# An antibody against a strand and helix of a STAS/SEC14 domain

A glutamine on a strand near the N terminus is the landmark of this site on a bacterial STAS/SEC14 domain-containing protein. Both chains of the starting antibody Fv hydrogen-bond to it, while the heavy chain also covers a nearby helix.

Target sequence: MKIIQLSYGTIILLEENIAEVIINEGVVMDIAMIDHYHDVLKSNLKAPFSLLINKKFSYTYDFYAQRNLATLKEIVAMAVVAYNKMASMSTEVLEKLPRPTEWHLKIFSDREEALKWLRHEQEAHDNKKD

Starting Fv: VH: EVQLVQSGAEVKKPGSSVKVSCKASGGTFRKYAYSWVRQAPGQGLEWMGVIIPGPGTANYAQKFQGRVTITADESTSTAYMELSSLRSEDTAVYYCARPPSKFASIESLVYWGQGTLVTVSS VL: NFMLTQPHSVSESPGKTVTISCTRSSGSDIILLVQWYQQRPGSAPTTVIYDVDERPSGVPDRFSGSIDSSSNSASLTISGLKTEDEADYYCQSSDIYEPHAVFGGGTKLTVL

The two are predicted to dock like this:
Amino acid sequence: MKIIQLSYGTIILLEENIAEVIINEGVVMDIAMIDHYHDVLKSNLKAPFSLLINKKFSYTYDFYAQRNLATLKEIVAMAVVAYNKMASMSTEVLEKLPRPTEWHLKIFSDREEALKWLRHEQEAHDNKKD
Amino acid sequence: EVQLVQSGAEVKKPGSSVKVSCKASGGTFRKYAYSWVRQAPGQGLEWMGVIIPGPGTANYAQKFQGRVTITADESTSTAYMELSSLRSEDTAVYYCARPPSKFASIESLVYWGQGTLVTVSS
Amino acid sequence: NFMLTQPHSVSESPGKTVTISCTRSSGSDIILLVQWYQQRPGSAPTTVIYDVDERPSGVPDRFSGSIDSSSNSASLTISGLKTEDEADYYCQSSDIYEPHAVFGGGTKLTVL
């Protein structure tokens, strides 16, 4: 397990193609952070990869970041762990925004269920490419 | 070649401010973390804060919150640390430092500047 | 917040092996991130270990780092000790969710 600590969040490499993402309390993600965040993912994960978005802390995205978040073609699936109704509702709003790429995303209240689903989706994708 | 070249020594009066510069070469400036660490005479190392110039986010040690400002200028590839309301106990050598790669953890300090002595005397 | 405790000094003879400990305070999270810095008098620090056990380019493989989670500590091991290894050594760690680095108090290594 490798840990990459950033000024705005932490990325935990759970597997070569699966990372957990935890953004810091009170962060407002902007385009520069999104660009940096995407580069960190591509530099450290074997593509194609999946993301466990663990909403342990409260954070938001500005207008432009909302539309550019998770637009990498390398992303297979995203499991979002939301521990309260506000986090769950905000994630649903983000999911509905128009983007150049579609998200394969599911919202969970339990981290272990989220990770189990995410591993399954990653394996299913890898088997279809063969 | 990675190099971090800091501004020269300064003598300051209590209550004033100091701004130390750290000019970086070798790599894409906006994508690296730049940390500031100080060392009072005869004392150990003390972390002050960090910035990643691209995102522009700075994080500060609680001890310095409200007195320190860390900034970066992408056009000159230079990071800055400004410490205000100086006291005699702020007399120290101030270092900038950077991780080994542009996407490594921000606390993995591998490249160090030469240090800048700031003396606060009445 | 947490503290890192190092011995004030250690000494050992040339050619031998020395280990410098770094213990994270009790009642805190497990130590997961560790860097080790070497500093000679009048000089800037240099890095001998980062990310627990990685060596920067130019650092000889007789420097090694490790973590022991059962004692919540990290160790810097220097084998084949040389007189030029005489210096102050600082450990450094942080919490994985906050970018706040903490340094140990430093250990003076004497090579006799």
């Amino acid at each position: 397990m490798k840990i990459i600590q950033l000024s705005y969040g932490t990325i935990i490499l759970l597997e070569e193609n699966i990372a957990e993402v935890i953004i810091n309390e009170g962060v407002v993600m902007d385009i520069a952070m999104i660009d940096h965040y995407h580069d960190v993912l591509k530099s450290n994960l074997k593509a194609p990869f999946s993301l466990l978005i663990n909403k342990k802390f409260s954070y938001t995205y500005d207008f432009y970041a909302q539309r550019n978040l998770a637009t990498l073609k390398e992303i297979v699936a995203m499991a979002v762990v939301a521990y309260n109704k506000m986090a769950s509702m905000s994630t649903e709003v983000l999911e509905k925004l128009p983007r150049p790429t579609e998200w394969h995303l599911k919202i969970f209240s339990d981290r272990e269920e989220a990770l189990k689903w995410l591993r399954h989706e990653q394996e299913a994708h890898d088997n279809k490419k063969d | 070649e990675v190099q971090l070249v800091q501004s020269g020594a300064e003598v300051k009066k209590p209550g004033s401010s100091v701004k130390v510069s750290c000019k970086a070469s070798g790599g894409t400036f906006r994508k690296y973390a730049y940390s500031w660490v100080r060392q009072a005479p005869g004392q150990g190392l003390e972390w002050m804060g960090v910035i990643i110039p691209g995102p522009g986010t700075a994080n500060y040690a609680q001890k310095f919150q409200g007195r320190v400002t860390i900034t970066a200028d992408e056009s000159t590839s230079t990071a800055y640390m400004e410490l205000s309301s100086l006291r005699s106990e702020d007399t120290a050598v101030y270092y900038c430092a950077r991780p080994p790669s542009k996407f490594a953890s921000i606390e993995s300090l591998v490249y160090w500047g030469q240090g800048t002595l700031v003396t606060v005397s009445s | 917040n947490f503290m890192l405790t190092q011995p004030h000094s250690v000494s050992e003879s040339p050619g031998k092996t020395v280990t410098i400990s770094c213990t994270r305070s009790s009642g805190s999270d497990i130590i997961l991130l560790v860097q080790w810095y070497q500093q000679r008098p009048g000089s800037a620090p240099t890095t001998v270990i980062y990310d627990v056990d990685e060596r920067p380019s130019g650092v000889p493989d007789r420097f090694s780092g490790s973590i022991d989670s059962s004692s919540n500590s990290a160790s810097l091991t220097i084998s084949g000790l040389k007189t030029e290894d005489e210096a102050d050594y600082y450990c450094q760690s942080s919490d994985i969710y906050e970018p706040h680095a903490v340094f140990g108090g430093g250990t003076k290594l004497t090579v006799l």

Numbering is sequential along each chain and follows no antibody scheme. Residues marked heavy or light are the antibody's, and all others are the target's. Every structure and outcome here is computed, so the effects are plausible but have not been measured. Each round mutates the template, meaning the best design so far.

## The helix face and the start of the strand

What does heavy p.Gly54Ile + light p.Leu32Tyr do, given that heavy Gly54 only grazes Ala32 and light Leu32 rests on Ile3?

The pair ranks better and becomes the template. Heavy Ile54 lies against Met33 and His36, with a backbone hydrogen bond to Ser7, and light Tyr32 reaches Met1 as well as Ile3. Elsewhere, the backbone of heavy Lys102 gains a bond to His36, while heavy Lys31 loses its salt bridge to Asp39. Added nonpolar contact probably outweighs the losses, though neither mutation can be credited alone.

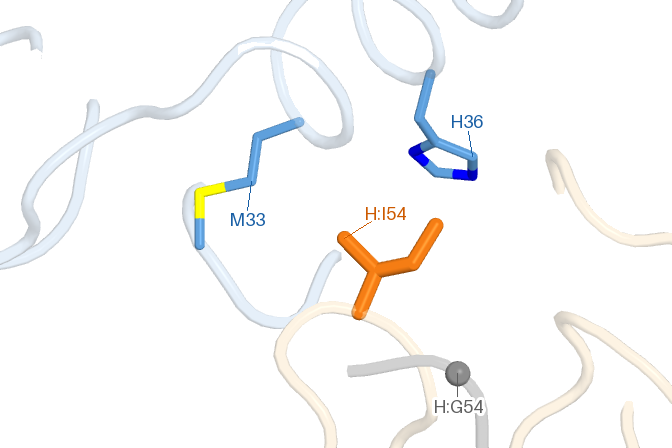
Heavy p.Gly54Ile beside Met33 and His36, with the old binder laid onto the new pose, the old residue in gray, the new in orange and the target's in blue. Throughout, dashed lines are the polar contacts of just the one model drawn; only those that persist from model to model count as bonds in the text.

## Around Gln5

Heavy Ile106 pairs backbone to backbone with Gln5 and touches Leu6 and Ser7. Light Ile96 contacts Ile3 and bonds through its backbone to Thr10, as light Glu98 does to Gln5. How does heavy p.Ile106Ser + light p.Ile96Val + light p.Glu98Asp fare?

It is strongly disfavored by the calculation, and no reliable pose emerges. Every mutation shortens a side chain, which may remove packing that holds those backbone bonds in register.

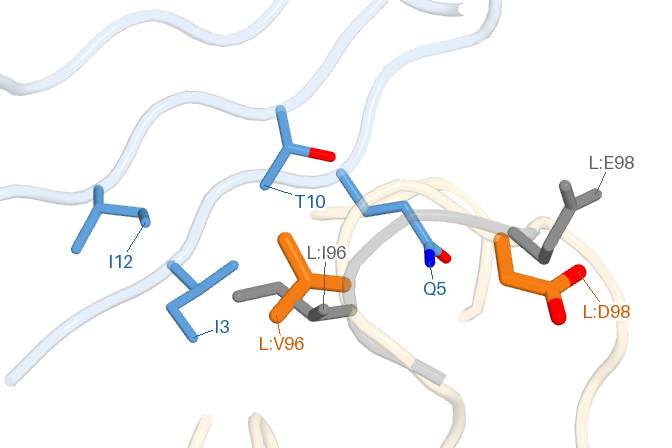
Light p.Ile96Val + light p.Glu98Asp, laid onto the template's pose near Ile3, Gln5, Thr10 and Ile12.

What follows from light p.Leu33Ile + light p.Ser94Arg, where the leucine sits against Ile3 and Gln5 and the serine hydrogen-bonds to Gln5?

The variant ranks far worse and cannot be placed with confidence. Arginine may be too long for the space beside Gln5, and isoleucine, which branches closer to the backbone than leucine, may also fit poorly.

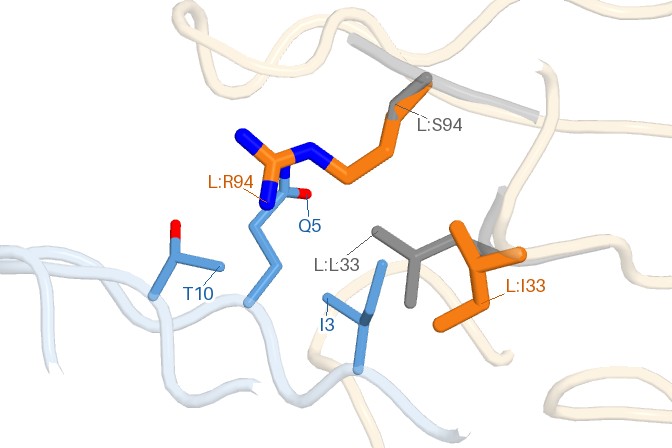
Light p.Leu33Ile + light p.Ser94Arg, overlaid on the template's pose with Ile3, Gln5 and Thr10.

Heavy Ser105 touches Gln5 and hydrogen-bonds to the backbone of Ile3 and Gln5, while light Tyr32 covers Met1 and Ile3. What is the effect of heavy p.Ser105Leu + light p.Tyr32Val?

The predicted effect is strongly negative, leaving the binding geometry uncertain. Leucine has no hydroxyl to offer the strand's backbone, a plausible cause, although this round cannot separate the mutations.

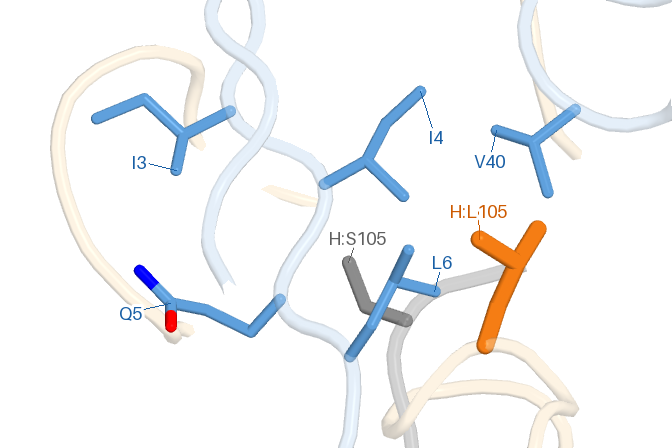
Heavy p.Ser105Leu among Ile3, Ile4, Gln5, Leu6 and Val40.

How does heavy p.Pro55Phe + heavy p.Ser105Leu + heavy p.Ile106Pro compare with the template? The original proline leans on Met33, the serine bonds to the strand's backbone, and the isoleucine pairs with Gln5 while touching Leu6 and Ser7.

This combination is predicted to be highly deleterious and yields no trustworthy complex. Proline lacks an amide hydrogen and restricts the backbone, so it could disrupt pairing with Gln5 just where the serine hydroxyl is also lost. The phenylalanine's share is unknown.

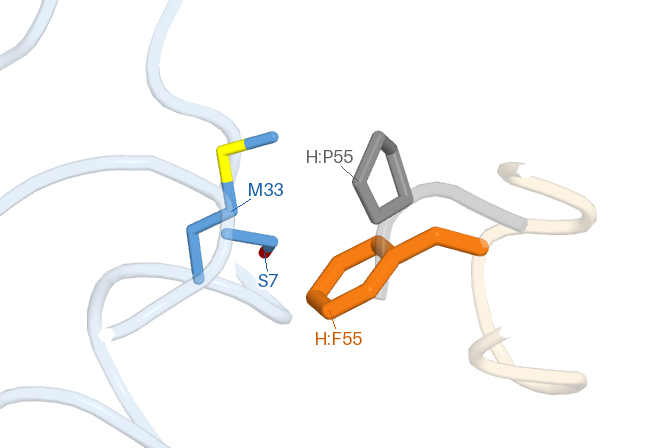
Heavy p.Pro55Phe, superposed on the template's pose next to Ser7 and Met33.

## The strand from Met1 to Gln5

Light Tyr32 lies on Met1 and Ile3, and light Leu33 on Ile3 and Gln5. Where does light p.Tyr32Val + light p.Leu33Asn rank?

It ranks far better, and both mutations enter the template. Light Val32 keeps the tyrosine's partners. Light Asn33 still touches Ile3, hydrogen-bonds to its backbone and pairs main chain to main chain with Met1. Heavy Phe103 gains a backbone bond to Asn44, while heavy Ser105 loses its bond to Ile3. Securing the strand's end may explain the gain. Since valine is tolerated here, heavy Leu105 looks the likelier culprit in their earlier joint round.

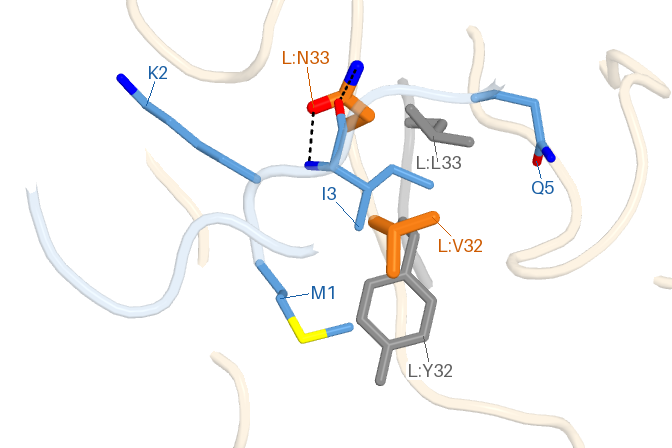
Light p.Tyr32Val + light p.Leu33Asn alongside Met1, Lys2, Ile3 and Gln5.

What happens with heavy p.Ser105Ala + light p.Pro99Ala, when the serine now contacts Ile4 and bonds to the Gln5 backbone, and the proline rests against Gln5?

The calculation strongly disfavors it. Heavy Ala105 still meets Ile4 but loses the hydrogen bond, and light Ala99 hardly reaches Gln5. Small size alone seems insufficient at heavy 105, though losing the proline's packing and rigidity may matter too.

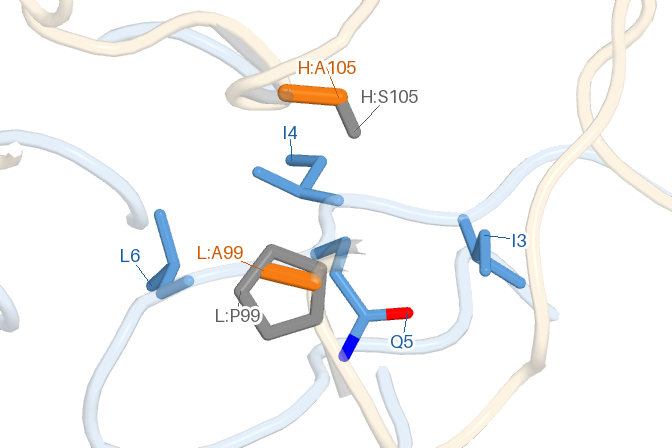
Heavy p.Ser105Ala + light p.Pro99Ala with Ile3, Ile4, Gln5 and Leu6.

Light Asn33 bonds to the backbone of Met1 and Ile3, whereas light Glu98 now only brushes Gln5. What should be expected of light p.Asn33Val + light p.Glu98Leu?

A large negative effect is predicted, with no dependable pose. Valine cannot hydrogen-bond through its side chain, but neither can the leucine accommodated earlier at light 33. Its branching near the backbone, shared with isoleucine, may be the trouble, unless light Leu98 is responsible.

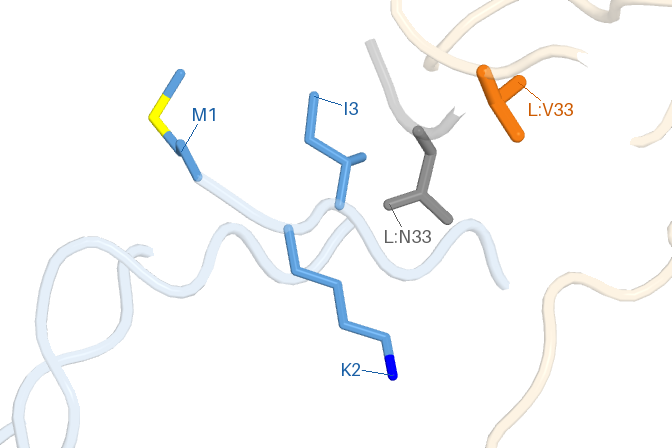
Light p.Asn33Val near Met1, Lys2 and Ile3.

## Asp39 and Lys2

Heavy Phe103 lies across His36, Asp39, Val40 and Ser43, with its backbone bonded to Asn44, and light Asp53 forms a salt bridge with Lys2. How does heavy p.Phe103Tyr + light p.Asp53Tyr turn out?

It ranks far worse. Heavy Tyr103 retains the helix contacts and adds a hydrogen bond to Asp39, but light Tyr53 finds no lasting partner. The lost charge pair is the simplest explanation, although the new hydroxyl on the helix could also carry a cost in shedding water.

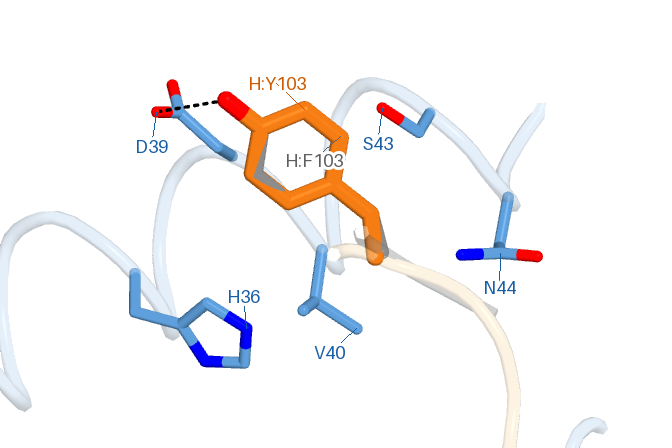
Heavy p.Phe103Tyr against His36, Asp39, Val40, Ser43 and Asn44.

## Heavy CDR3 and its neighbors

What comes of heavy p.Ser105Leu + light p.Val32Lys, replacing a serine that touches Ile4 and bonds to Gln5, and a valine that meets Met1 and Ile3?

The pair is predicted to be severely deleterious, and its placement is unresolved. Leucine again probably crowds the strand while leaving its backbone unsatisfied. Lysine may add a penalty by bringing charge to a nonpolar patch.

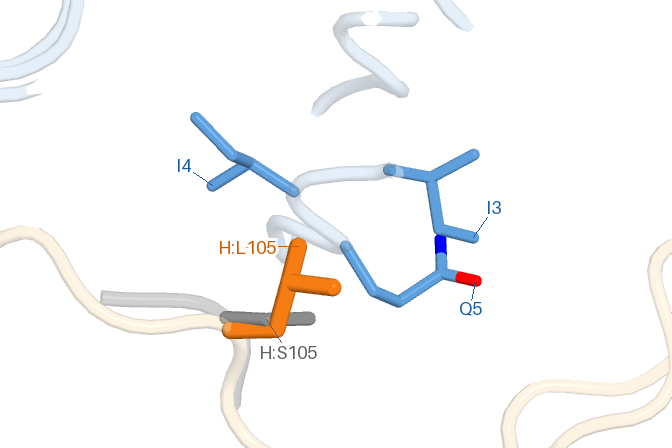
Heavy p.Ser105Leu, laid onto the template's pose beside Ile3, Ile4 and Gln5.

Heavy Ile106 pairs with the Gln5 backbone and nestles against Gln5 and Leu6, while light Val52 touches Lys2. What does heavy p.Ile106Asn + light p.Val52Met change?

The design ranks far worse, with no credible pose to inspect. Like serine before it, asparagine puts a polar group where Leu6 presumably suits a hydrocarbon neighbor. The methionine may also contribute.

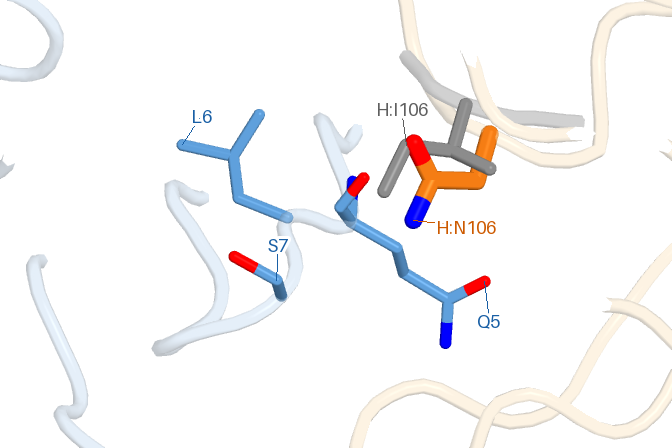
Heavy p.Ile106Asn with Gln5, Leu6 and Ser7.

What about heavy p.Ile54Gln + heavy p.Lys102Gln + heavy p.Ile106Leu? Heavy Ile54 contacts Ser7, Met33 and His36, heavy Lys102 bonds through its backbone to His36, and heavy Ile106 holds Gln5 and Leu6.

The change is predicted to be roughly neutral, so the template stays. Heavy Gln102 and heavy Leu106 preserve their predecessors' contacts, suggesting that leucine is an adequate nonpolar substitute. Heavy Gln54 makes no persistent contact, and heavy Pro55 leaves Met33. New backbone bonds from light Asp95 and light Glu98 to Gln5 may compensate.

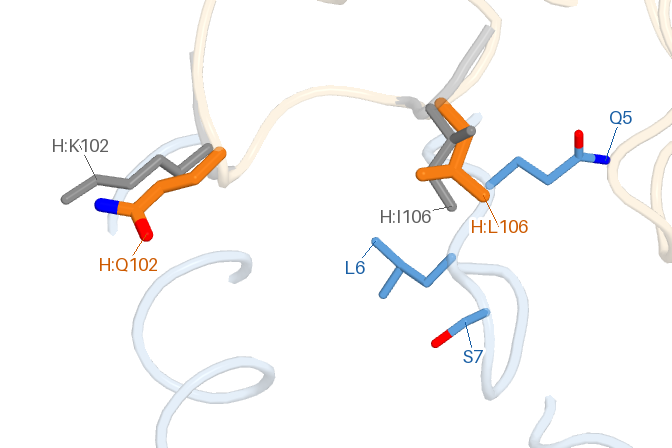
Heavy p.Lys102Gln + heavy p.Ile106Leu, shown with Gln5, Leu6 and Ser7.

## The light chain at the target's N terminus

Light Asn33 bonds to the main chain at Met1 and Ile3, and the backbone of light Ile96 bonds to Gln5 and Thr10. How is light p.Asn33Asp + light p.Ile96Ala judged?

It is heavily disfavored by the calculation. Light Asp33 merely skims Ile3 and Gln5, light Ala96 keeps only the Thr10 bond, and light Ile30 and light Val32 release Met1. Aspartate resembles asparagine in shape, but its charged side chain cannot donate a hydrogen bond, which may loosen this end. The alanine's effect is not isolated.

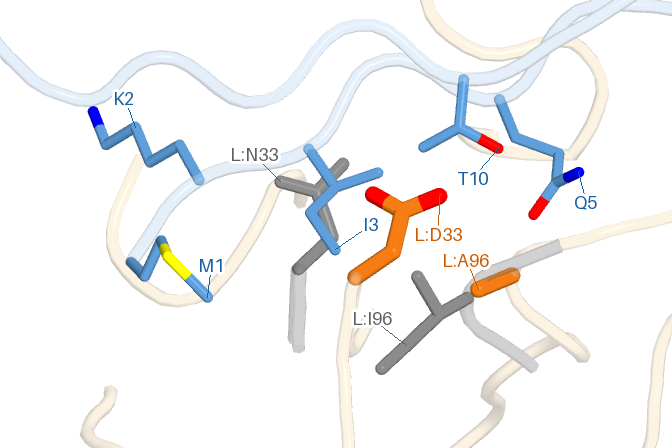
Light p.Asn33Asp + light p.Ile96Ala amid Met1, Lys2, Ile3, Gln5 and Thr10.

What results from heavy p.Lys102Glu + light p.Asn33Leu + light p.Val52Asp? The lysine's backbone bonds to His36, the asparagine bonds to Met1 and Ile3, and the valine touches Lys2.

The predicted effect is positive, and this variant becomes the template. Heavy Glu102 keeps the His36 bond. Light Leu33 gives up the asparagine's hydrogen bonds and sits against Ile3 and Gln5, while heavy Ser105 regains its bond to Ile3. Light Asp52 makes only glancing contact with Met1 and Lys2. Extra negative charge near Lys2 might help, but the contacts do not clearly explain the gain.

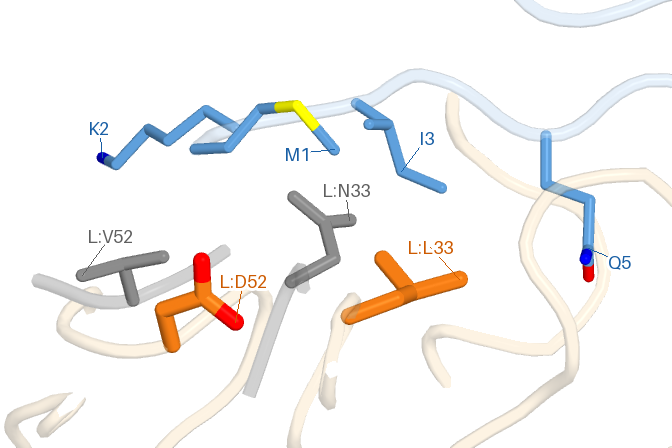
Light p.Asn33Leu + light p.Val52Asp near Met1, Lys2, Ile3 and Gln5.

## The whole interface

This template is the best design overall, ranking far better than the start with a confidently predicted interface. It carries heavy p.Gly54Ile + heavy p.Lys102Glu + light p.Leu32Val + light p.Val52Asp.

Final Fv: VH: EVQLVQSGAEVKKPGSSVKVSCKASGGTFRKYAYSWVRQAPGQGLEWMGVIIPIPGTANYAQKFQGRVTITADESTSTAYMELSSLRSEDTAVYYCARPPSEFASIESLVYWGQGTLVTVSS VL: NFMLTQPHSVSESPGKTVTISCTRSSGSDIIVLVQWYQQRPGSAPTTVIYDDDERPSGVPDRFSGSIDSSSNSASLTISGLKTEDEADYYCQSSDIYEPHAVFGGGTKLTVL

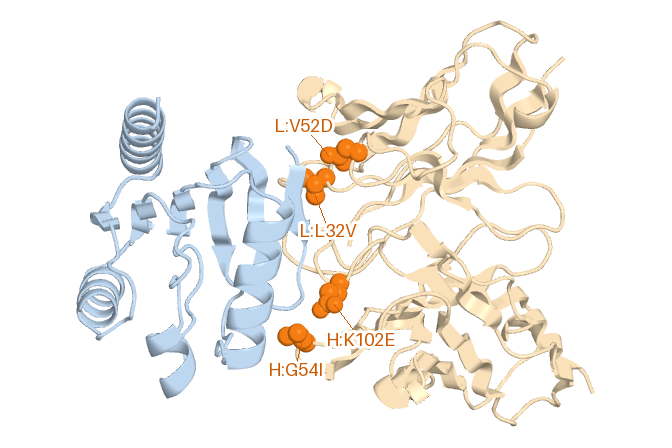
The final complex, with the target pale blue, the binder pale orange and side chains that differ from the start as orange spheres.

The predictions favor a binder that satisfies the strand's backbone and covers the nonpolar residues beside it, although no mutation is tested alone. At the center, that means a small hydroxyl-bearing serine at heavy 105, isoleucine or leucine at heavy 106, and light CDR3 backbone bonds to Gln5 and Thr10. On the helix, they favor phenylalanine at heavy 103 and, less decisively, isoleucine at heavy 54. In the light chain, they favor valine at 32, leucine or asparagine at 33, and acidic residues facing Lys2, where light Asp53 and light Glu54 form salt bridges. Light Tyr97, never varied, covers Ile22, Lys56 and Phe57.

The poorly ranked combinations argue against leucine or alanine at heavy 105, polar residues or proline at heavy 106, isoleucine, valine or aspartate at light 33, arginine at light 94, and removing the charge at light 53.